Mutational analysis of a minibinder against a bacterial ATPase

The starting design was a helical minibinder of 86 residues that lay against its target, a bacterial ATPase, through its second and third helices. All effects on binding reported here, like the structures, came from computational prediction and were not measured in a laboratory.

Target sequence: MGIRGELYRKKEKDNHLDDPYLTQIKYDDPTLCPSCGAVYHNKHWTLDEKIKEKVLSRQYAEKLCPACRKIRDRYVMGWVEIRGSFFEKHREDIMNTIKREEERAWKKNPLEKIISRKEEGDRVVIETTTESLATRLGRILHRSYKGKLDYKFSDEAKFVRLIWEREA

Starting binder sequence: GSESEREEIIREFYERMAEALAEAEEEARENGDEFALFYLERIRERLEGMMSEHNAEEMDLEAMQGRYRDVRRILRREREASESSQ

This is the structural model for those sequences.
Amino acid sequence: MGIRGELYRKKEKDNHLDDPYLTQIKYDDPTLCPSCGAVYHNKHWTLDEKIKEKVLSRQYAEKLCPACRKIRDRYVMGWVEIRGSFFEKHREDIMNTIKREEERAWKKNPLEKIISRKEEGDRVVIETTTESLATRLGRILHRSYKGKLDYKFSDEAKFVRLIWEREA
Amino acid sequence: GSESEREEIIREFYERMAEALAEAEEEARENGDEFALFYLERIRERLEGMMSEHNAEEMDLEAMQGRYRDVRRILRREREASESSQ
Repeated sequence: MGIRGELYRKKEKDNHLDDPYLTQIKYDDPTLCPSCGAVYHNKHWTLDEKIKEKVLSRQYAEKLCPACRKIRDRYVMGWVEIRGSFFEKHREDIMNTIKREEERAWKKNPLEKIISRKEEGDRVVIETTTESLATRLGRILHRSYKGKLDYKFSDEAKFVRLIWEREA
Repeated sequence: GSESEREEIIREFYERMAEALAEAEEEARENGDEFALFYLERIRERLEGMMSEHNAEEMDLEAMQGRYRDVRRILRREREASESSQ
């Protein structure tokens, strides 16, 4: 349960790790992501329809947003494994909870997306474009359903593994 | 500039990445670093899948270099751990 000490020290040290999809490429203002419809404007990606209507009425570039580029390249920053007999029995409810949390996160930050959901028998593996989305999924699972939540952050890469498990 | 040149750059990158992965995996295995091995296997599976799908033309080469640097940092950390244990 506790995540003190080691986790805080590692998060503070992440200053030297960057997200190459954010730091390596500059986008014209405005740019439309043709895959997800997010628009880059004023240094941010947005899904706000009023903003999109305004800026897209003029000339704009088309280029995949950082999240859609991560999906294309399968650049995973979060791994969330969900397993156990409780999951098998309550799969639909748990997957709906995950879907709602993804939607909530995406509305706030269009760059937070699920890359894939891989069902492998008695478990599902969810891969995410950000560490933050993965940790939020793990926390909502634990808060809603309890169970055991194990997680580790990498010291050498922007990557987190969360394993949530509950037996009926 | 040409697509033939880009294809060669991608092939050379794949070869460097495969070598770095093999070295990092070996060192992590010798050190018993199961989490590093987990992460490296995820990278290897993605790389092999992408090359088998022949979608390298759409790859972001600078982002791929970032992935290579991640592997190199892991390798360096594992080697340092091995040296400290001697």

On binder helix 2, F35 packed against target K152, F153, S154, F159 and R161, F38 against target W79, F159 and R161, and Y39 against target A157 and F159. On helix 3, D60 formed a salt bridge with target R69, A63 touched target Y21, R67 and D70 met target Y75, and R73, I74 and R77 gathered around target E156. Each variant was built from, and compared with, the running best, initially this design. Mutations always refer to the binder.

Introducing F35K+Y39F+R67Q+R73E into the binder was predicted to lower its affinity sharply. No reliable pose emerged. Plausibly, lysine was a poor substitute for a ring lying between positively charged target K152 and R161, and glutamate at 73 was unwelcome beside target E156.

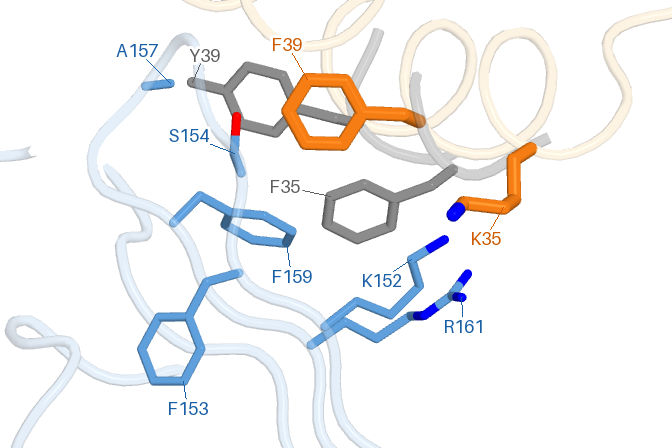
F35K and Y39F overlaid on the earlier pose near target K152, A157, F159 and R161, with old side chains gray, new ones orange and target residues blue. In every panel, a dashed line is a polar contact in that particular model; a bond that most other predictions lack is treated as absent in the text.

Introducing A18N+M50Q+A63V+R67L was expected to leave binding about the same. V63 reached target P20 as well as Y21, and Q50 gained a hydrogen bond to the backbone of target D73. L67 stayed against target Y75 but lacked the arginine's hydrogen bonds to the backbone of target D73 and R74. Gains and losses may have cancelled, and the starting design was retained.

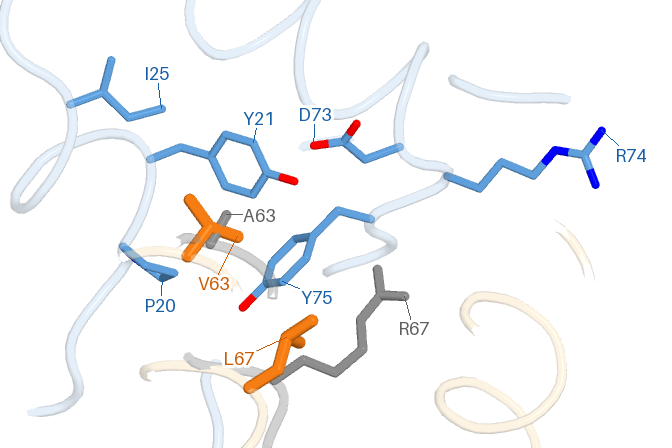
A63V and R67L with target P20, Y21, D73, R74 and Y75.

The F38Y+R42T+M50E variant's affinity was estimated to be far below that of the running best, and its placement was uncertain. F38 and R42 had both rested on target W79. An added hydroxyl at 38 or a much shorter side chain at 42 could have disturbed that packing.

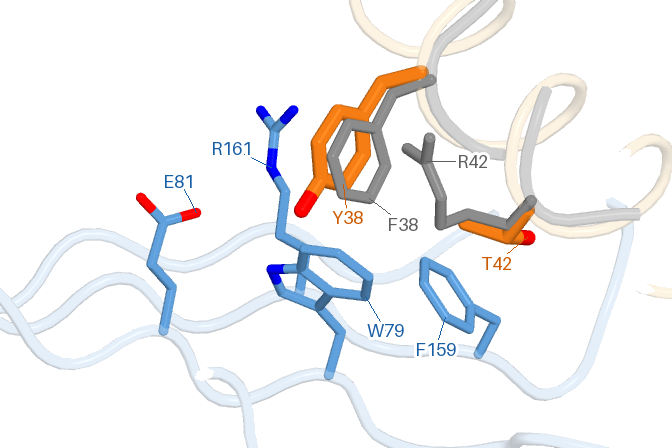
F38Y and R42T overlaid on the earlier pose near target W79, F159 and R161.

Introducing F35Q+M50N+E53Y+E58P into the binder greatly reduced its predicted affinity. Q35 kept only target K152 from the phenylalanine's broad footprint, and P58, lacking a backbone amide hydrogen, no longer bonded to target R72. Neither N50 nor Y53 found a lasting partner.

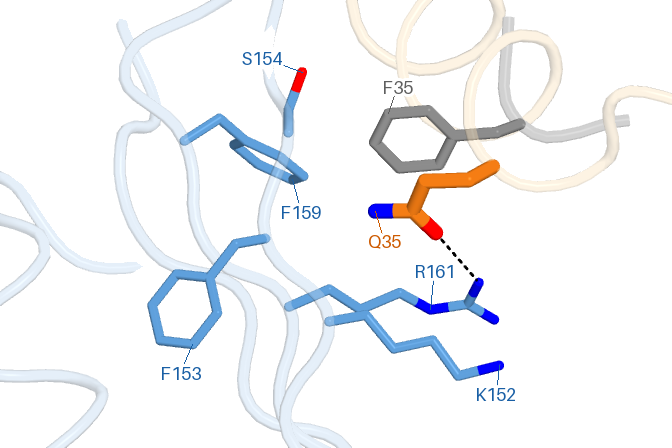
F35Q with target K152, F153, S154, F159 and R161.

Introducing F38Y+E58R+R67Y was expected to weaken binding severely. The model could not settle on a pose. This second setback involving F38Y cast suspicion on the hydroxyl, although E58R also brought positive charge near target R72.

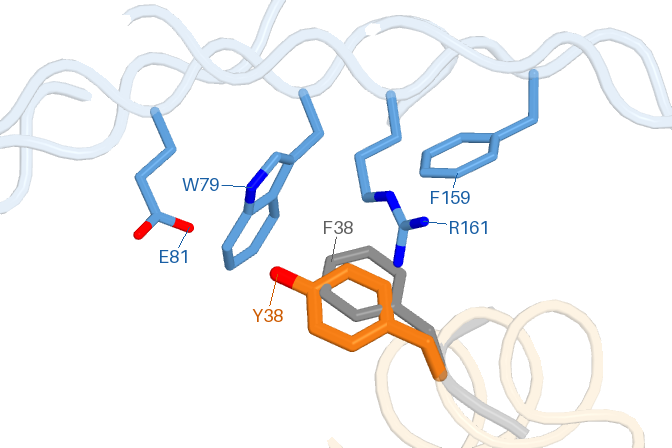
F38Y overlaid on the earlier pose near target W79, F159 and R161.

The F35N+M50E+M59H variant's affinity was estimated to be much lower than that of the running best, again without a dependable pose. M50 and M59 had made little contact, so the likeliest cause was the exchange of the extensively packed F35 ring for a small polar amide.

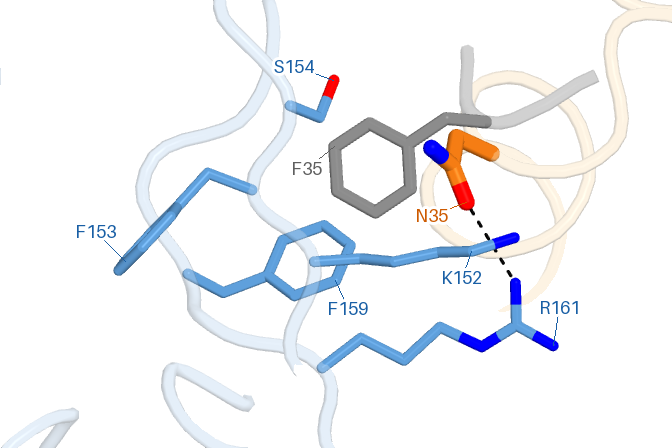
F35N with target K152, F153, S154, F159 and R161.

Introducing A63L+D70L+I74R+R77I into the binder cut its predicted affinity substantially. L63 reached target P20, Y21 and Y75, but the binder moved. Its hydrogen bond from D70 to target Y75 disappeared, as did the salt bridges from R77 to target E156 and from D60 to target R69. The extra nonpolar contact apparently could not offset these losses.

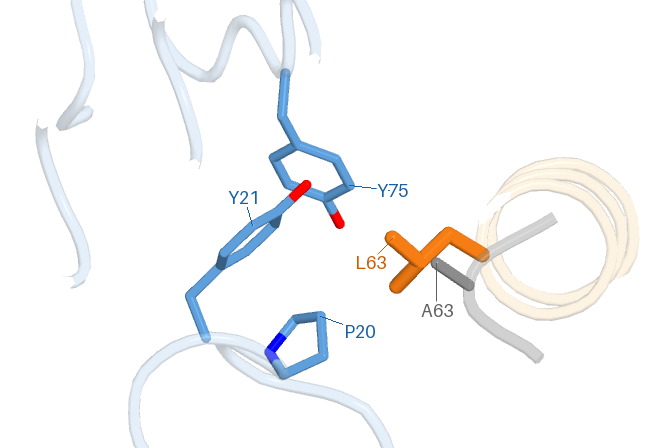
A63L with target P20, Y21 and Y75, the old binder overlaid on the new pose.

Introducing F38M+E53N+R67Y+D70I was expected to lower binding steeply. No trustworthy pose was obtained. The variant gave up both the ring against target W79 and the polar side chains around target Y75, and either change could have been responsible.

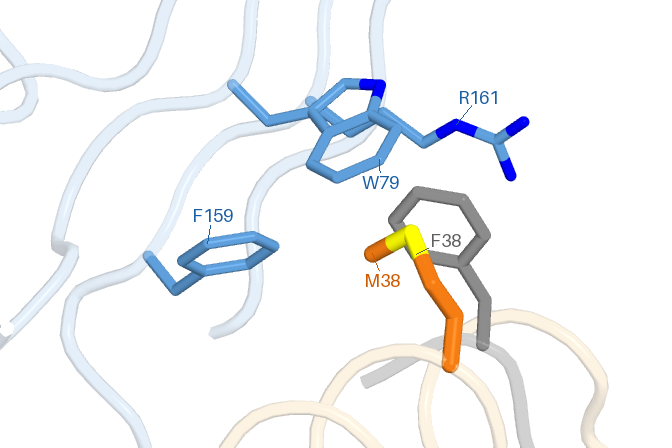
F38M with target W79, F159 and R161.

The E58I+M59K+E62S+D70E variant's affinity was estimated to fall far short of the running best, and its position was unresolved. Even the conservative D70E lengthened a side chain that had been hydrogen bonded to target Y75, but the contacts offered no clear explanation.

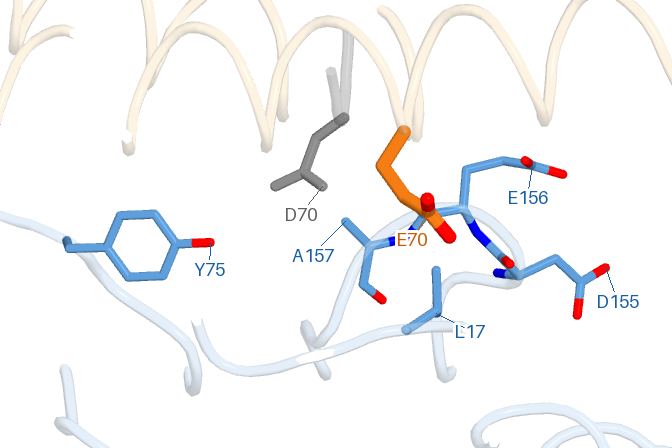
D70E overlaid on the earlier pose near target Y75, E156 and A157.

Introducing R46H+G49I+G66H into the binder raised its predicted affinity. R46 had touched only target R74, whereas H46 also packed against target V76 and hydrogen bonded to target E127. Neither glycine had made steady contact, but I49 now lay against target R74 and H66 against target P20. Replacing helical glycines probably filled empty space and may also have stabilized the helices. This variant became the running best.

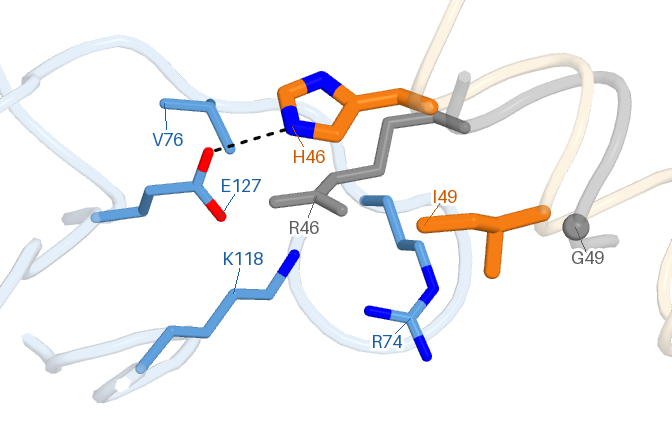
R46H and G49I with target R74, V76 and E127.

Introducing F35L+I49D+M64L+R67I was expected to weaken binding greatly. D49 formed a salt bridge with target R74, and I67 remained on target Y75, but L35 no longer reached target F153 or F159. The binder shifted, breaking its links from E34 to target R161 and from H46 to target E127. A nonpolar side chain without a ring seemed insufficient at 35.

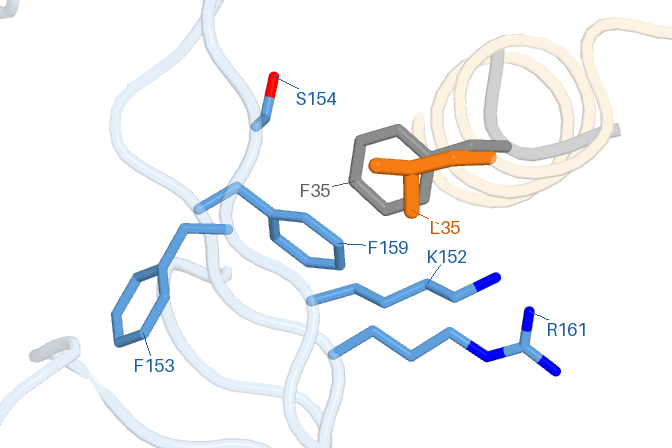
F35L with target K152, F153, S154, F159 and R161.

The F38L+R69W+R76E variant's affinity was estimated to be close to that of the running best. L38 preserved the contacts with target W79, F159 and R161, suggesting that this position did not require a ring. W69 gained contact with target K10, while a shift in pose took H46 off target R74 and V76. These mutations were not carried forward.

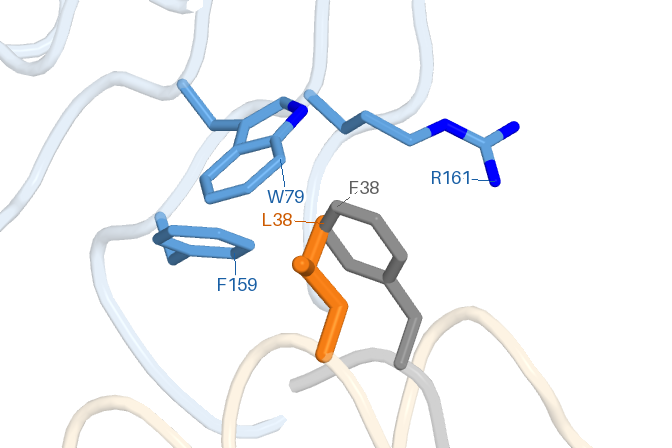
F38L with target W79, F159 and R161.

Introducing F38H+M59I+D60L+M64F into the binder lowered its predicted affinity by a wide margin. The more polar H38 held only target W79. L60 traded the salt bridge with target R69 for packing against target Y21 and I25, and F64 lost the methionine's contact with target Y75. The pose changed and F35 lost part of its footprint, suggesting that both helices had loosened.

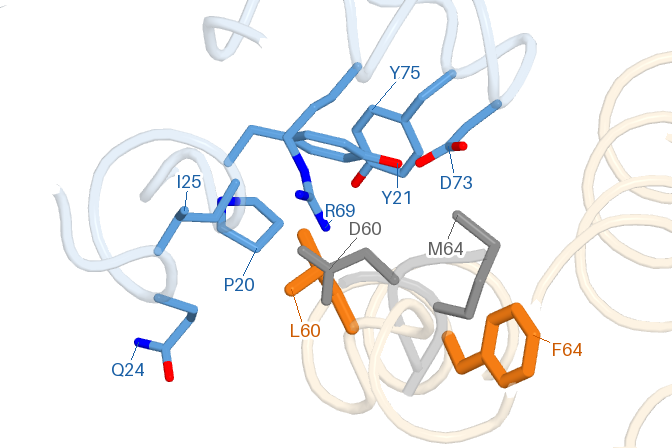
D60L and M64F with target Y21, I25, R69 and Y75.

Introducing F35M+Y39L+M59R+D70L was expected to lower binding. L39 kept the tyrosine's partners, target A157 and F159, but M35 retained only target K152 and F153, and the binder shifted. R59 placed a positive charge beside target K63, a probable source of repulsion.

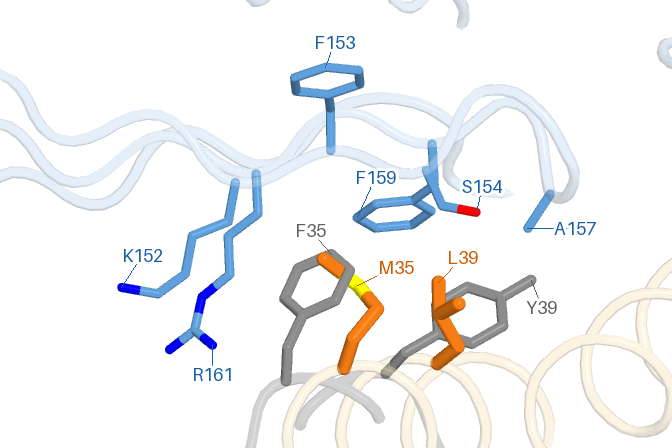
F35M and Y39L with target K152, F153, A157 and F159.

The F35Y+D70V+I74E variant's affinity was estimated to be far lower than that of the running best. Y35 kept all the phenylalanine's contacts and added hydrogen bonds to the backbone of target S154 and F159, so the cause may have lain elsewhere. V70 still touched target A157, but E74 lost the isoleucine's packing on target E156, perhaps through charge repulsion. In the shifted pose, H46 also left target R74, V76 and E127.

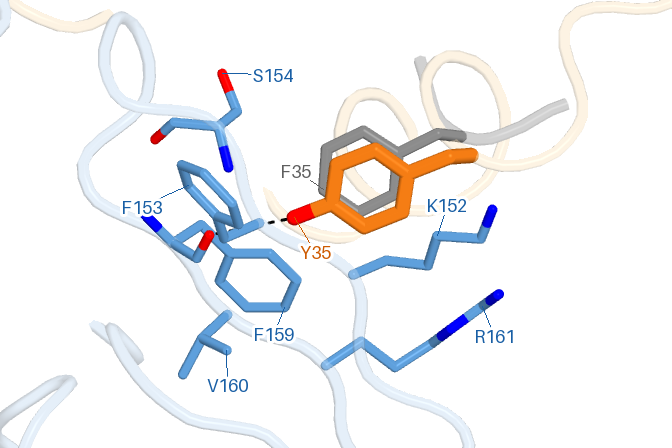
F35Y with target K152, S154, F159 and R161.

Introducing R42H+E53L+M59E+A63I into the binder increased its predicted affinity. M59 had only grazed the target, whereas E59 formed salt bridges with target K63 and R69, hydrogen bonded to the backbone of target K26 and packed against target I25. I63 added target I25 to the alanine's contacts with target P20 and Y21, and H42 touched target V76 as well as W79. L53 exchanged a salt bridge with target R74 for packing on target R72. As the pose adjusted, H46 moved to target Y21, D73 and Y75. Charge matching and fuller packing probably both helped, though no mutation was tested alone. This variant became the running best.

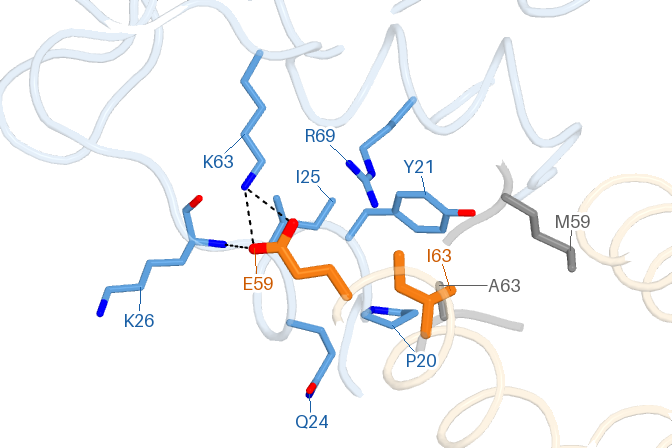
A63I and M59E with target P20, Y21, I25, K26, K63 and R69.

The best design overall was therefore R42H+R46H+G49I+E53L+M59E+A63I+G66H, which had a confidently modelled interface and higher predicted affinity than the starting design.

Final binder sequence: GSESEREEIIREFYERMAEALAEAEEEARENGDEFALFYLEHIREHLEIMMSLHNAEEEDLEIMQHRYRDVRRILRREREASESSQ

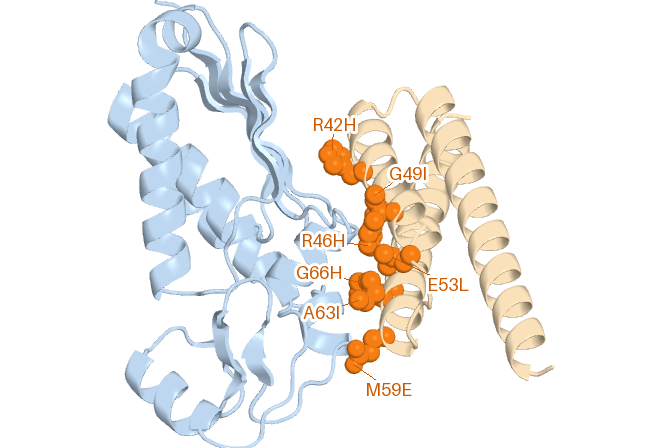
The final complex, with the target pale blue, the binder pale orange and side chains that differ from the start as orange spheres.

Overall, the predictions favored a nonpolar anchor on the target strands around W79 and F159, with phenylalanine at binder position 35, phenylalanine or leucine at 38, and Y39 retained alongside. They also favored histidines at binder positions 42 and 46, isoleucine at 49 and leucine at 53 along target R72 to W79, and I63 and H66 against the target helix bearing P20 and Y21. Acidic side chains at binder positions 59 and 60 suited the basic patch of target K63, R69 and R72, while binder R73, I74 and R77 suited target E156.

The predictions argued against nonaromatic residues at binder position 35, polar rings at 38, positive charge at 59 and acids facing target E156. Every variant that replaced binder E58 or D70 also fared worse. Because the mutations always came in groups, these preferences remain inferences from combined effects.